# Fitting a minibinder to ATP synthase subunit delta

The surface this binder covers on bacterial ATP synthase subunit delta combines a leucine-rich helix, a neighboring nonpolar loop, an acidic patch and exposed lysines. The binder, 66 residues long, lays two helices across it.

Target sequence: MKINPKLKDDLKSFLMEKIQKEQNLVVVYSVDNLDIDEKKALEKKFTDLNWKEAVYKIDKSIIAGIIIKIGSRTVDMSLAGSLSKLSNNLYEID

Starting binder: MSKEEKIKMIKDIIEDLEINRMFYKRAVKKKGEDSEEGKKIARLFKKIIKLAEKIIDKLIESIESS

Backbone model:
Amino acid sequence: MKINPKLKDDLKSFLMEKIQKEQNLVVVYSVDNLDIDEKKALEKKFTDLNWKEAVYKIDKSIIAGIIIKIGSRTVDMSLAGSLSKLSNNLYEID
Amino acid sequence: MSKEEKIKMIKDIIEDLEINRMFYKRAVKKKGEDSEEGKKIARLFKKIIKLAEKIIDKLIESIESS
């Protein structure tokens, strides 16, 4: 049985959309639940992210701050991660 | 690094500090200023501020000398 060319294109488009949605899924990790004001502050700082479908998860290893994962990308806004990033920045300018 | 890249790094550091400060205040409030966890968080944030200031000072000096 030969697949209709139009159906094949529709399936490809559907799969591409699903892959793109997964790569744009915002997952936020924090030590405990964020309140509404904290969520609003994040949405204001990261206006490019899709907050409507954002997932919030608890990670007890985060002493303070948050870690944001968007697909395979990571934005580490924990205090420990911030210190590490600044250390790397200093190395690069020295 | 170009002048524009140095300025961008300074802006990025300052914007990150604003988020760091928000969560620092939240964490100390929840853990208690006198708790060991609260003291650890305060020491970590002090290191962040001190290092950020050092980097910004170096970047400004580099811009002024070029």

Every structure and every verdict on binding here comes from computation, not measurement. Each mutant is compared with the reference, the best design so far. Swaps are always in the binder, and target residues are marked as such.

## 1. Positions 16 and 24

What do D16→Q and Y24→L do to the starting design?

Prediction: The modelled interface deteriorates sharply. Binder D16 forms salt bridges with target K45 and K85; neutral glutamine still touches target M77 but makes neither bridge. Binder Y24 only grazes the target, so the lost charge is the likelier cause.

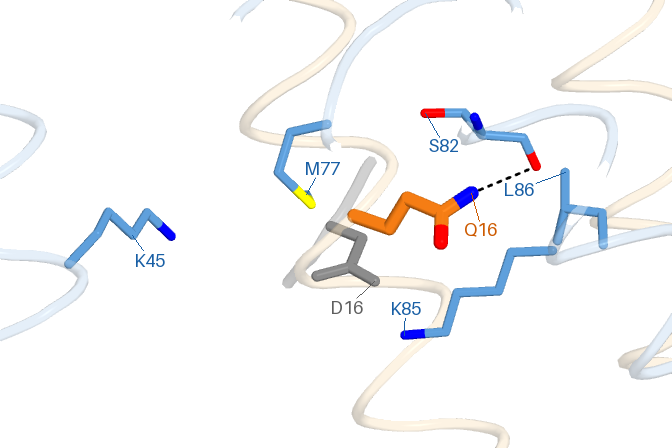
D16→Q near target K45, M77 and K85, with the old side chain gray, the new one orange and target residues blue. Only one of the repeated predictions is pictured each time, with dashes for its possible hydrogen bonds; only those that persist from model to model count as bonds in the text.

## 2. Positions 13, 15, 48 and 55

How do I13→M, E15→Q, I48→F and I55→V fare?

Prediction: They are strongly disfavored by the calculation, and no reliable pose emerges. In the reference, all three isoleucines touch target L86, while binder E15 pairs with target K45. Phenylalanine may crowd this cluster, though no swap is isolated.

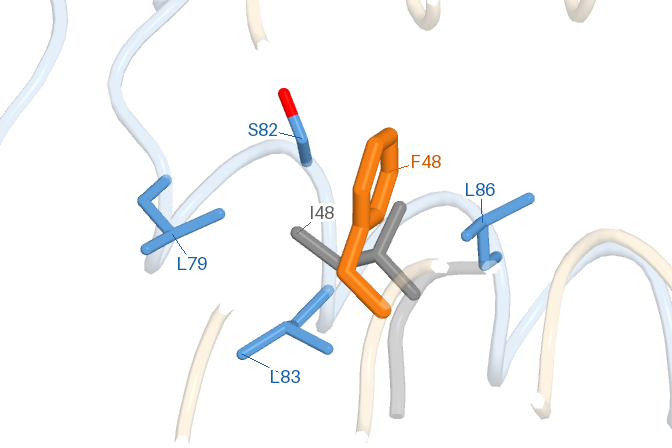
I48→F beside target L79, L83 and L86.

## 3. Positions 20, 24, 51 and 58

What follows from N20→H, Y24→W, L51→M and K58→H?

Prediction: Predicted affinity decreases steeply, and the binder's placement is uncertain. The swaps replace an asparagine hydrogen-bonded to target S82, a leucine against target L86 and L90, and a lysine paired with target D94. Any of these could matter.

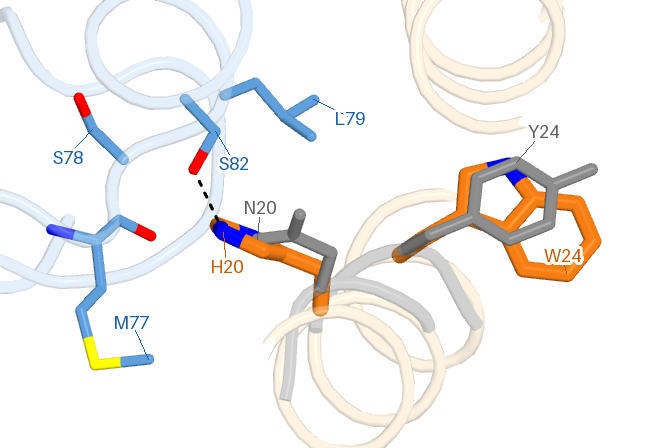
N20→H and Y24→W near target M77, L79 and S82.

## 4. Positions 9, 23, 47 and 64

Where do M9→K, F23→L, K47→L and E64→L lead?

Prediction: Predicted affinity is much lower. Lysine scarcely reaches target N89, where methionine rested, and binder L23 meets target E38 instead of L34. Binder I13 also leaves target L86, suggesting looser packing in several places.

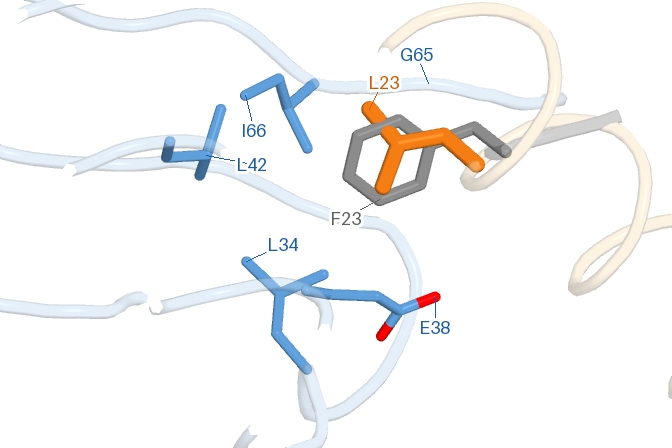
F23→L among target L34, E38, G65 and I66.

## 5. Positions 26 and 44

Do R26→E and L44→V help or hurt?

Prediction: The modelled interface deteriorates. Arginine bridges to target D32 and E38, whereas glutamate puts negative charge beside target D35 and E38. The shorter valine keeps target L79 but loses target A80 and L83. Repulsion and thinner packing may both contribute.

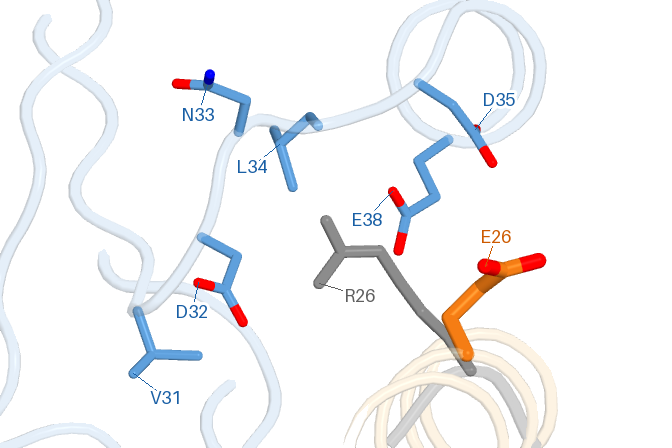
R26→E facing target D32, D35 and E38.

## 6. Positions 23 and 30

What happens with F23→L and K30→R?

Prediction: Predicted affinity decreases. Arginine preserves the salt bridge to target D32, while leucine again loses the ring's contact with target L34. Suspicion falls on the leucine, although these contacts do not establish a need for the ring.

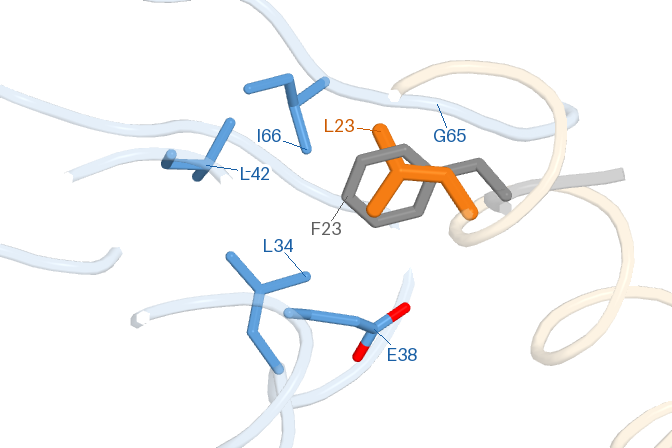
F23→L with target L34, E38 and I66.

## 7. Positions 48 and 52

How does the interface respond to I48→L and A52→K?

Prediction: This pair is disfavored by the calculation. Leucine keeps target L83 and L86 but trades target L79 for S82. Lysine, like alanine, touches target L86, where a long, charged side chain is plausibly a poor match.

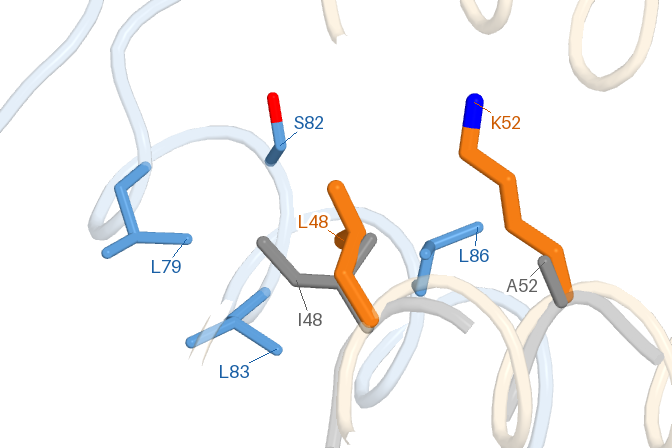
I48→L and A52→K against target L79, L83 and L86.

## 8. Positions 9, 22, 48 and 51

What is the effect of M9→T, M22→V, I48→L and L51→T?

Prediction: Expected affinity is far lower, with no dependable pose. The original side chains cover target A41 and the helix from target L79 to L90. Three swaps shorten them, perhaps removing too much packing at once.

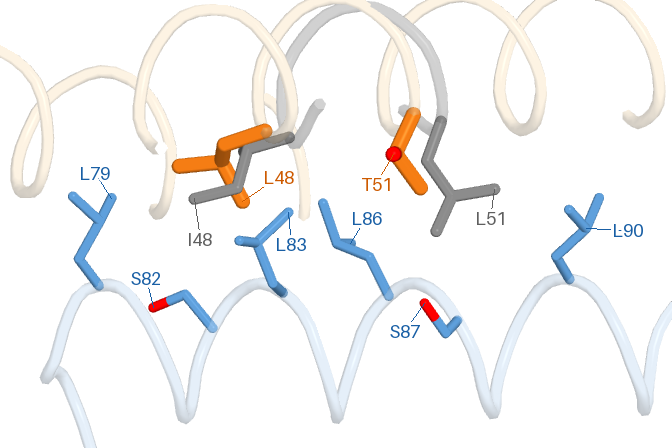
I48→L and L51→T along target L83, L86 and L90.

## 9. Positions 16, 44, 47 and 55

How do D16→Y, L44→I, K47→F and I55→V compare with the reference?

Prediction: The calculation heavily disfavors them. Tyrosine hydrogen-bonds to target S82 and the backbone of target D76 but forfeits both lysine salt bridges. Binder I44 and V55 also cover less of the target helix. As in mutant 1, the acid at position 16 appears hard to replace.

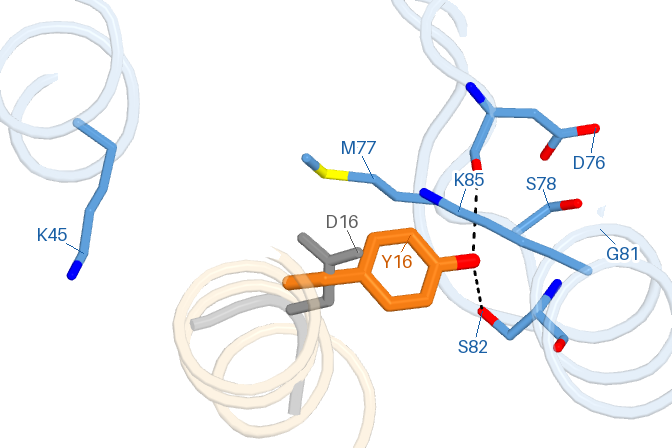
D16→Y near target K45, D76, S82 and K85.

## 10. Positions 19, 22, 24 and 52

What comes of I19→Y, M22→Y, Y24→M and A52→P?

Prediction: Modelled affinity decreases greatly, and the binder cannot be placed with confidence. Proline lacks a backbone amide hydrogen and may distort the second helix opposite target L86. The tyrosines could also be too bulky beside target A41 and K45.

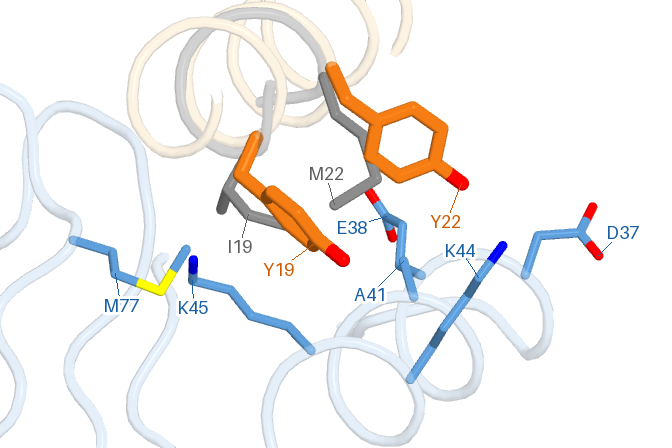
I19→Y and M22→Y by target A41, K45 and M77.

## 11. Positions 41 and 47

Do I41→V and K47→G help or hurt?

Prediction: Predicted affinity increases, and this mutant becomes the reference. Valine touches target A64 instead of I63, and glycine all but gives up target L83. Binder I48 gains target S82, and binder L51 gains target L83, so trimming may let the second helix settle differently.

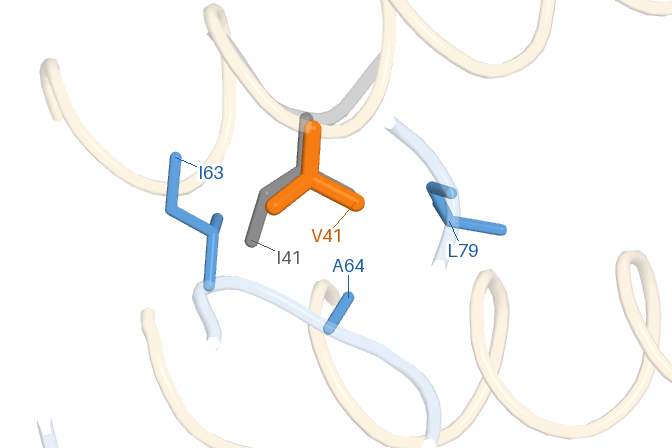
I41→V beside target I63, A64 and L79.

## 12. Positions 20, 22, 23 and 45

How do N20→H, M22→R, F23→V and F45→V fare?

Prediction: The modelled interface deteriorates severely, leaving no trustworthy pose. As in mutant 3, histidine replaces the asparagine bonded to target S82. Packing against target A41 and I66 may suffer too, so the cause remains open.

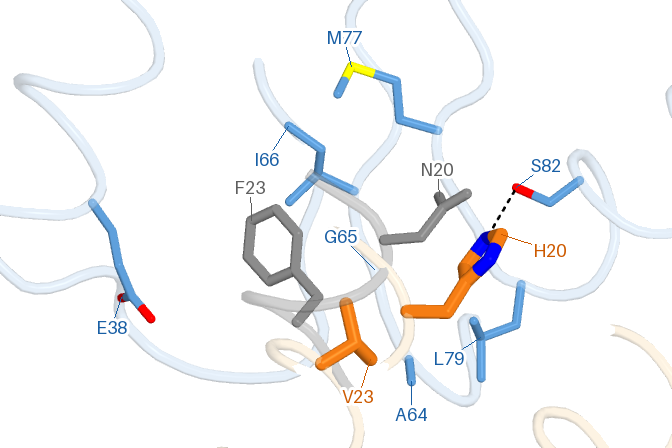
F23→V and N20→H near target G65, I66, L79 and S82.

## 13. Positions 23, 51, 55 and 62

What follows from F23→S, L51→T, I55→V and S62→Q?

Prediction: The modelled interface improves, and all four swaps join the reference. Glutamine reaches the backbone of target I93 with a hydrogen bond that serine lacked. Binder K31 gains one to the backbone of target I63, and binder I19 now meets target L42.

Yet the smaller residues touch less: binder S23 only brushes target G65 and I66, threonine retains just target L86, and valine keeps target N89 and L90. The new contacts may outweigh these losses, but no single swap can be credited.

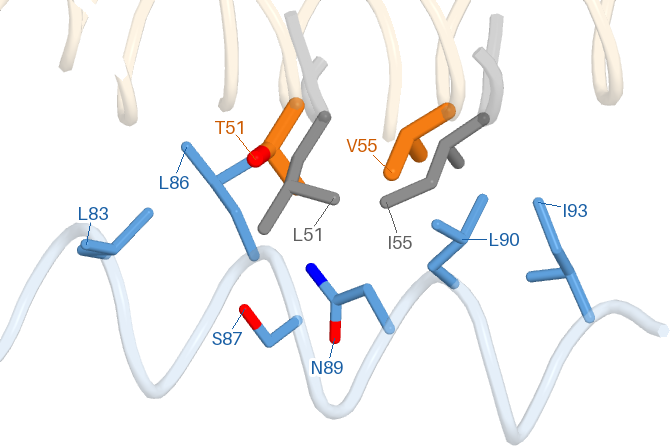
I55→V and L51→T along target L86, N89, L90 and I93.

## 14. Positions 12 and 30

Where do D12→N and K30→R lead?

Prediction: Predicted affinity is essentially unchanged, so the reference stays. Asparagine gains a hydrogen bond to target K45, and arginine adds salt bridges to target D32 and D35. Competition from water may offset these gains, as may binder N20 losing target L79.

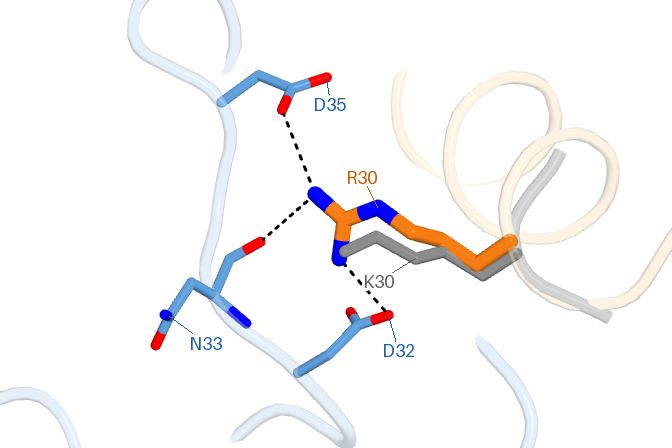
K30→R beside target D32, N33 and D35.

## 15. Positions 9 and 30

What happens with M9→F and K30→R?

Prediction: Computed affinity is far lower, and no credible pose is found. Since the arginine is tolerated in mutant 14, phenylalanine is the likelier cause. Its rigid ring may not fit where flexible methionine lies against target N89 and I93.

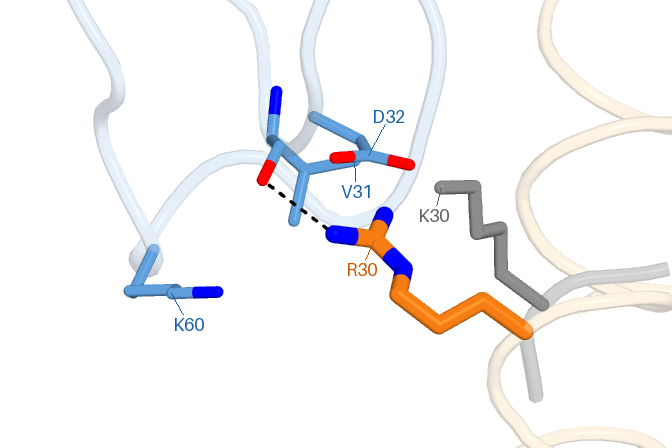
K30→R with target V31, D32 and K60.

## 16. Positions 30 and 64

What is the effect of K30→R and E64→K?

Prediction: The calculation shows no clear preference, and neither swap is kept. Arginine again bridges to target D32 and D35, while binder position 64 makes no lasting contact. Binder K58 loses its salt bridge to target D94, possibly cancelling any gain.

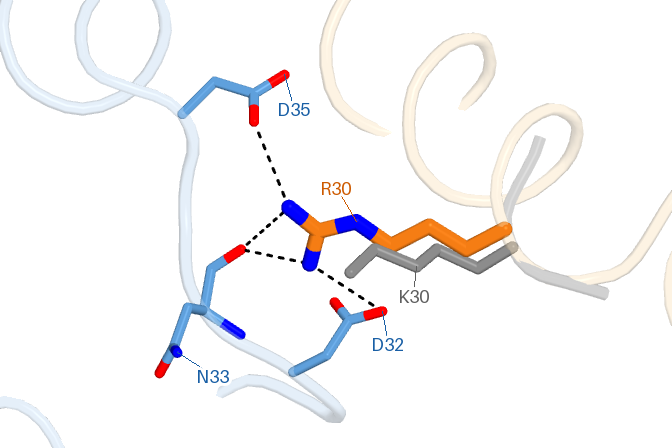
K30→R near target D32, N33 and D35.

## 17. Positions 20, 26, 44 and 59

How does the interface respond to N20→L, R26→V, L44→D and L59→A?

Prediction: The mutant is strongly disfavored by the calculation, and its pose is unresolved. Leucine cannot reproduce the side-chain hydrogen bond to target S82, nor valine the bridges to target D32 and E38. Aspartate would put charge against target L79, and alanine would offer target I93 less surface.

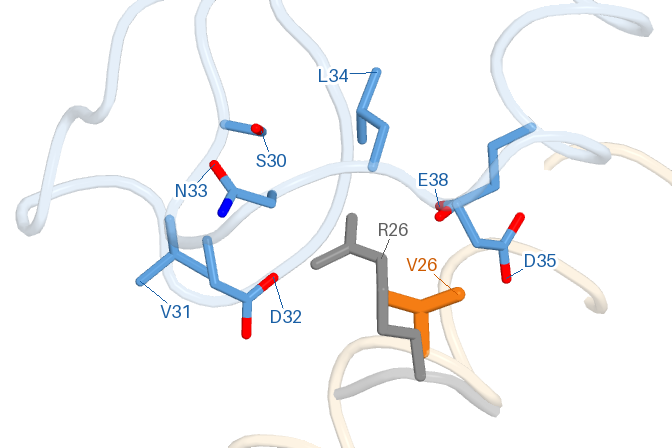
R26→V, laid onto the earlier design's pose, near target D32, L34 and E38.

## 18. Positions 30 and 52

What comes of K30→I and A52→G?

Prediction: Predicted affinity decreases sharply. Isoleucine loses lysine's contact with target D32, and glycine hardly reaches target L86, which binder I13 also leaves. Glycine may both thin the packing and loosen the helix, though its effect is not isolated.

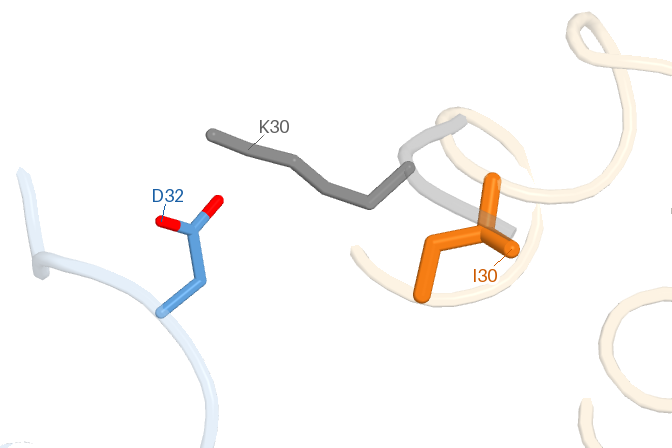
K30→I beside target D32.

## What this target wants

Mutant 13 is the best overall, with a confidently modelled interface and much higher predicted affinity than the start. It carries F23→S, I41→V, K47→G, L51→T, I55→V and S62→Q.

Final binder: MSKEEKIKMIKDIIEDLEINRMSYKRAVKKKGEDSEEGKKVARLFKGIIKTAEKVIDKLIEQIESS

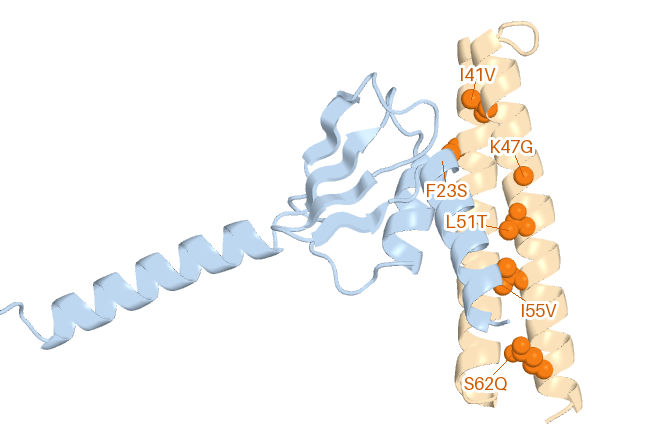
The final complex, with the target pale blue, the binder pale orange and side chains that differ from the start as orange spheres.

The predictions favor a nonpolar binder face of M9, I13, L44, I48, A52, V55 and L59 along the target helix from L79 to I93, with binder I19 against target L42 and M77. They also favor matched polar partners: an acid at binder 16 for target K45 and K85, asparagine at binder 20 for target S82, and arginine at binder 26 for target D32 and E38.

Smaller residues at binder 23, 41, 47, 51 and 55, and glutamine at 62, are favored in the combinations carried forward, though shrinking is no general rule. Extra salt bridges from binder 30 bring no clear predicted gain.

The calculations disfavor mutants that remove the charges at binder 16 or 26, put aromatic rings at 9, 19 or 48, or replace alanine 52 with lysine, proline or glycine. Because every mutant combines swaps, these position-by-position preferences remain inferences.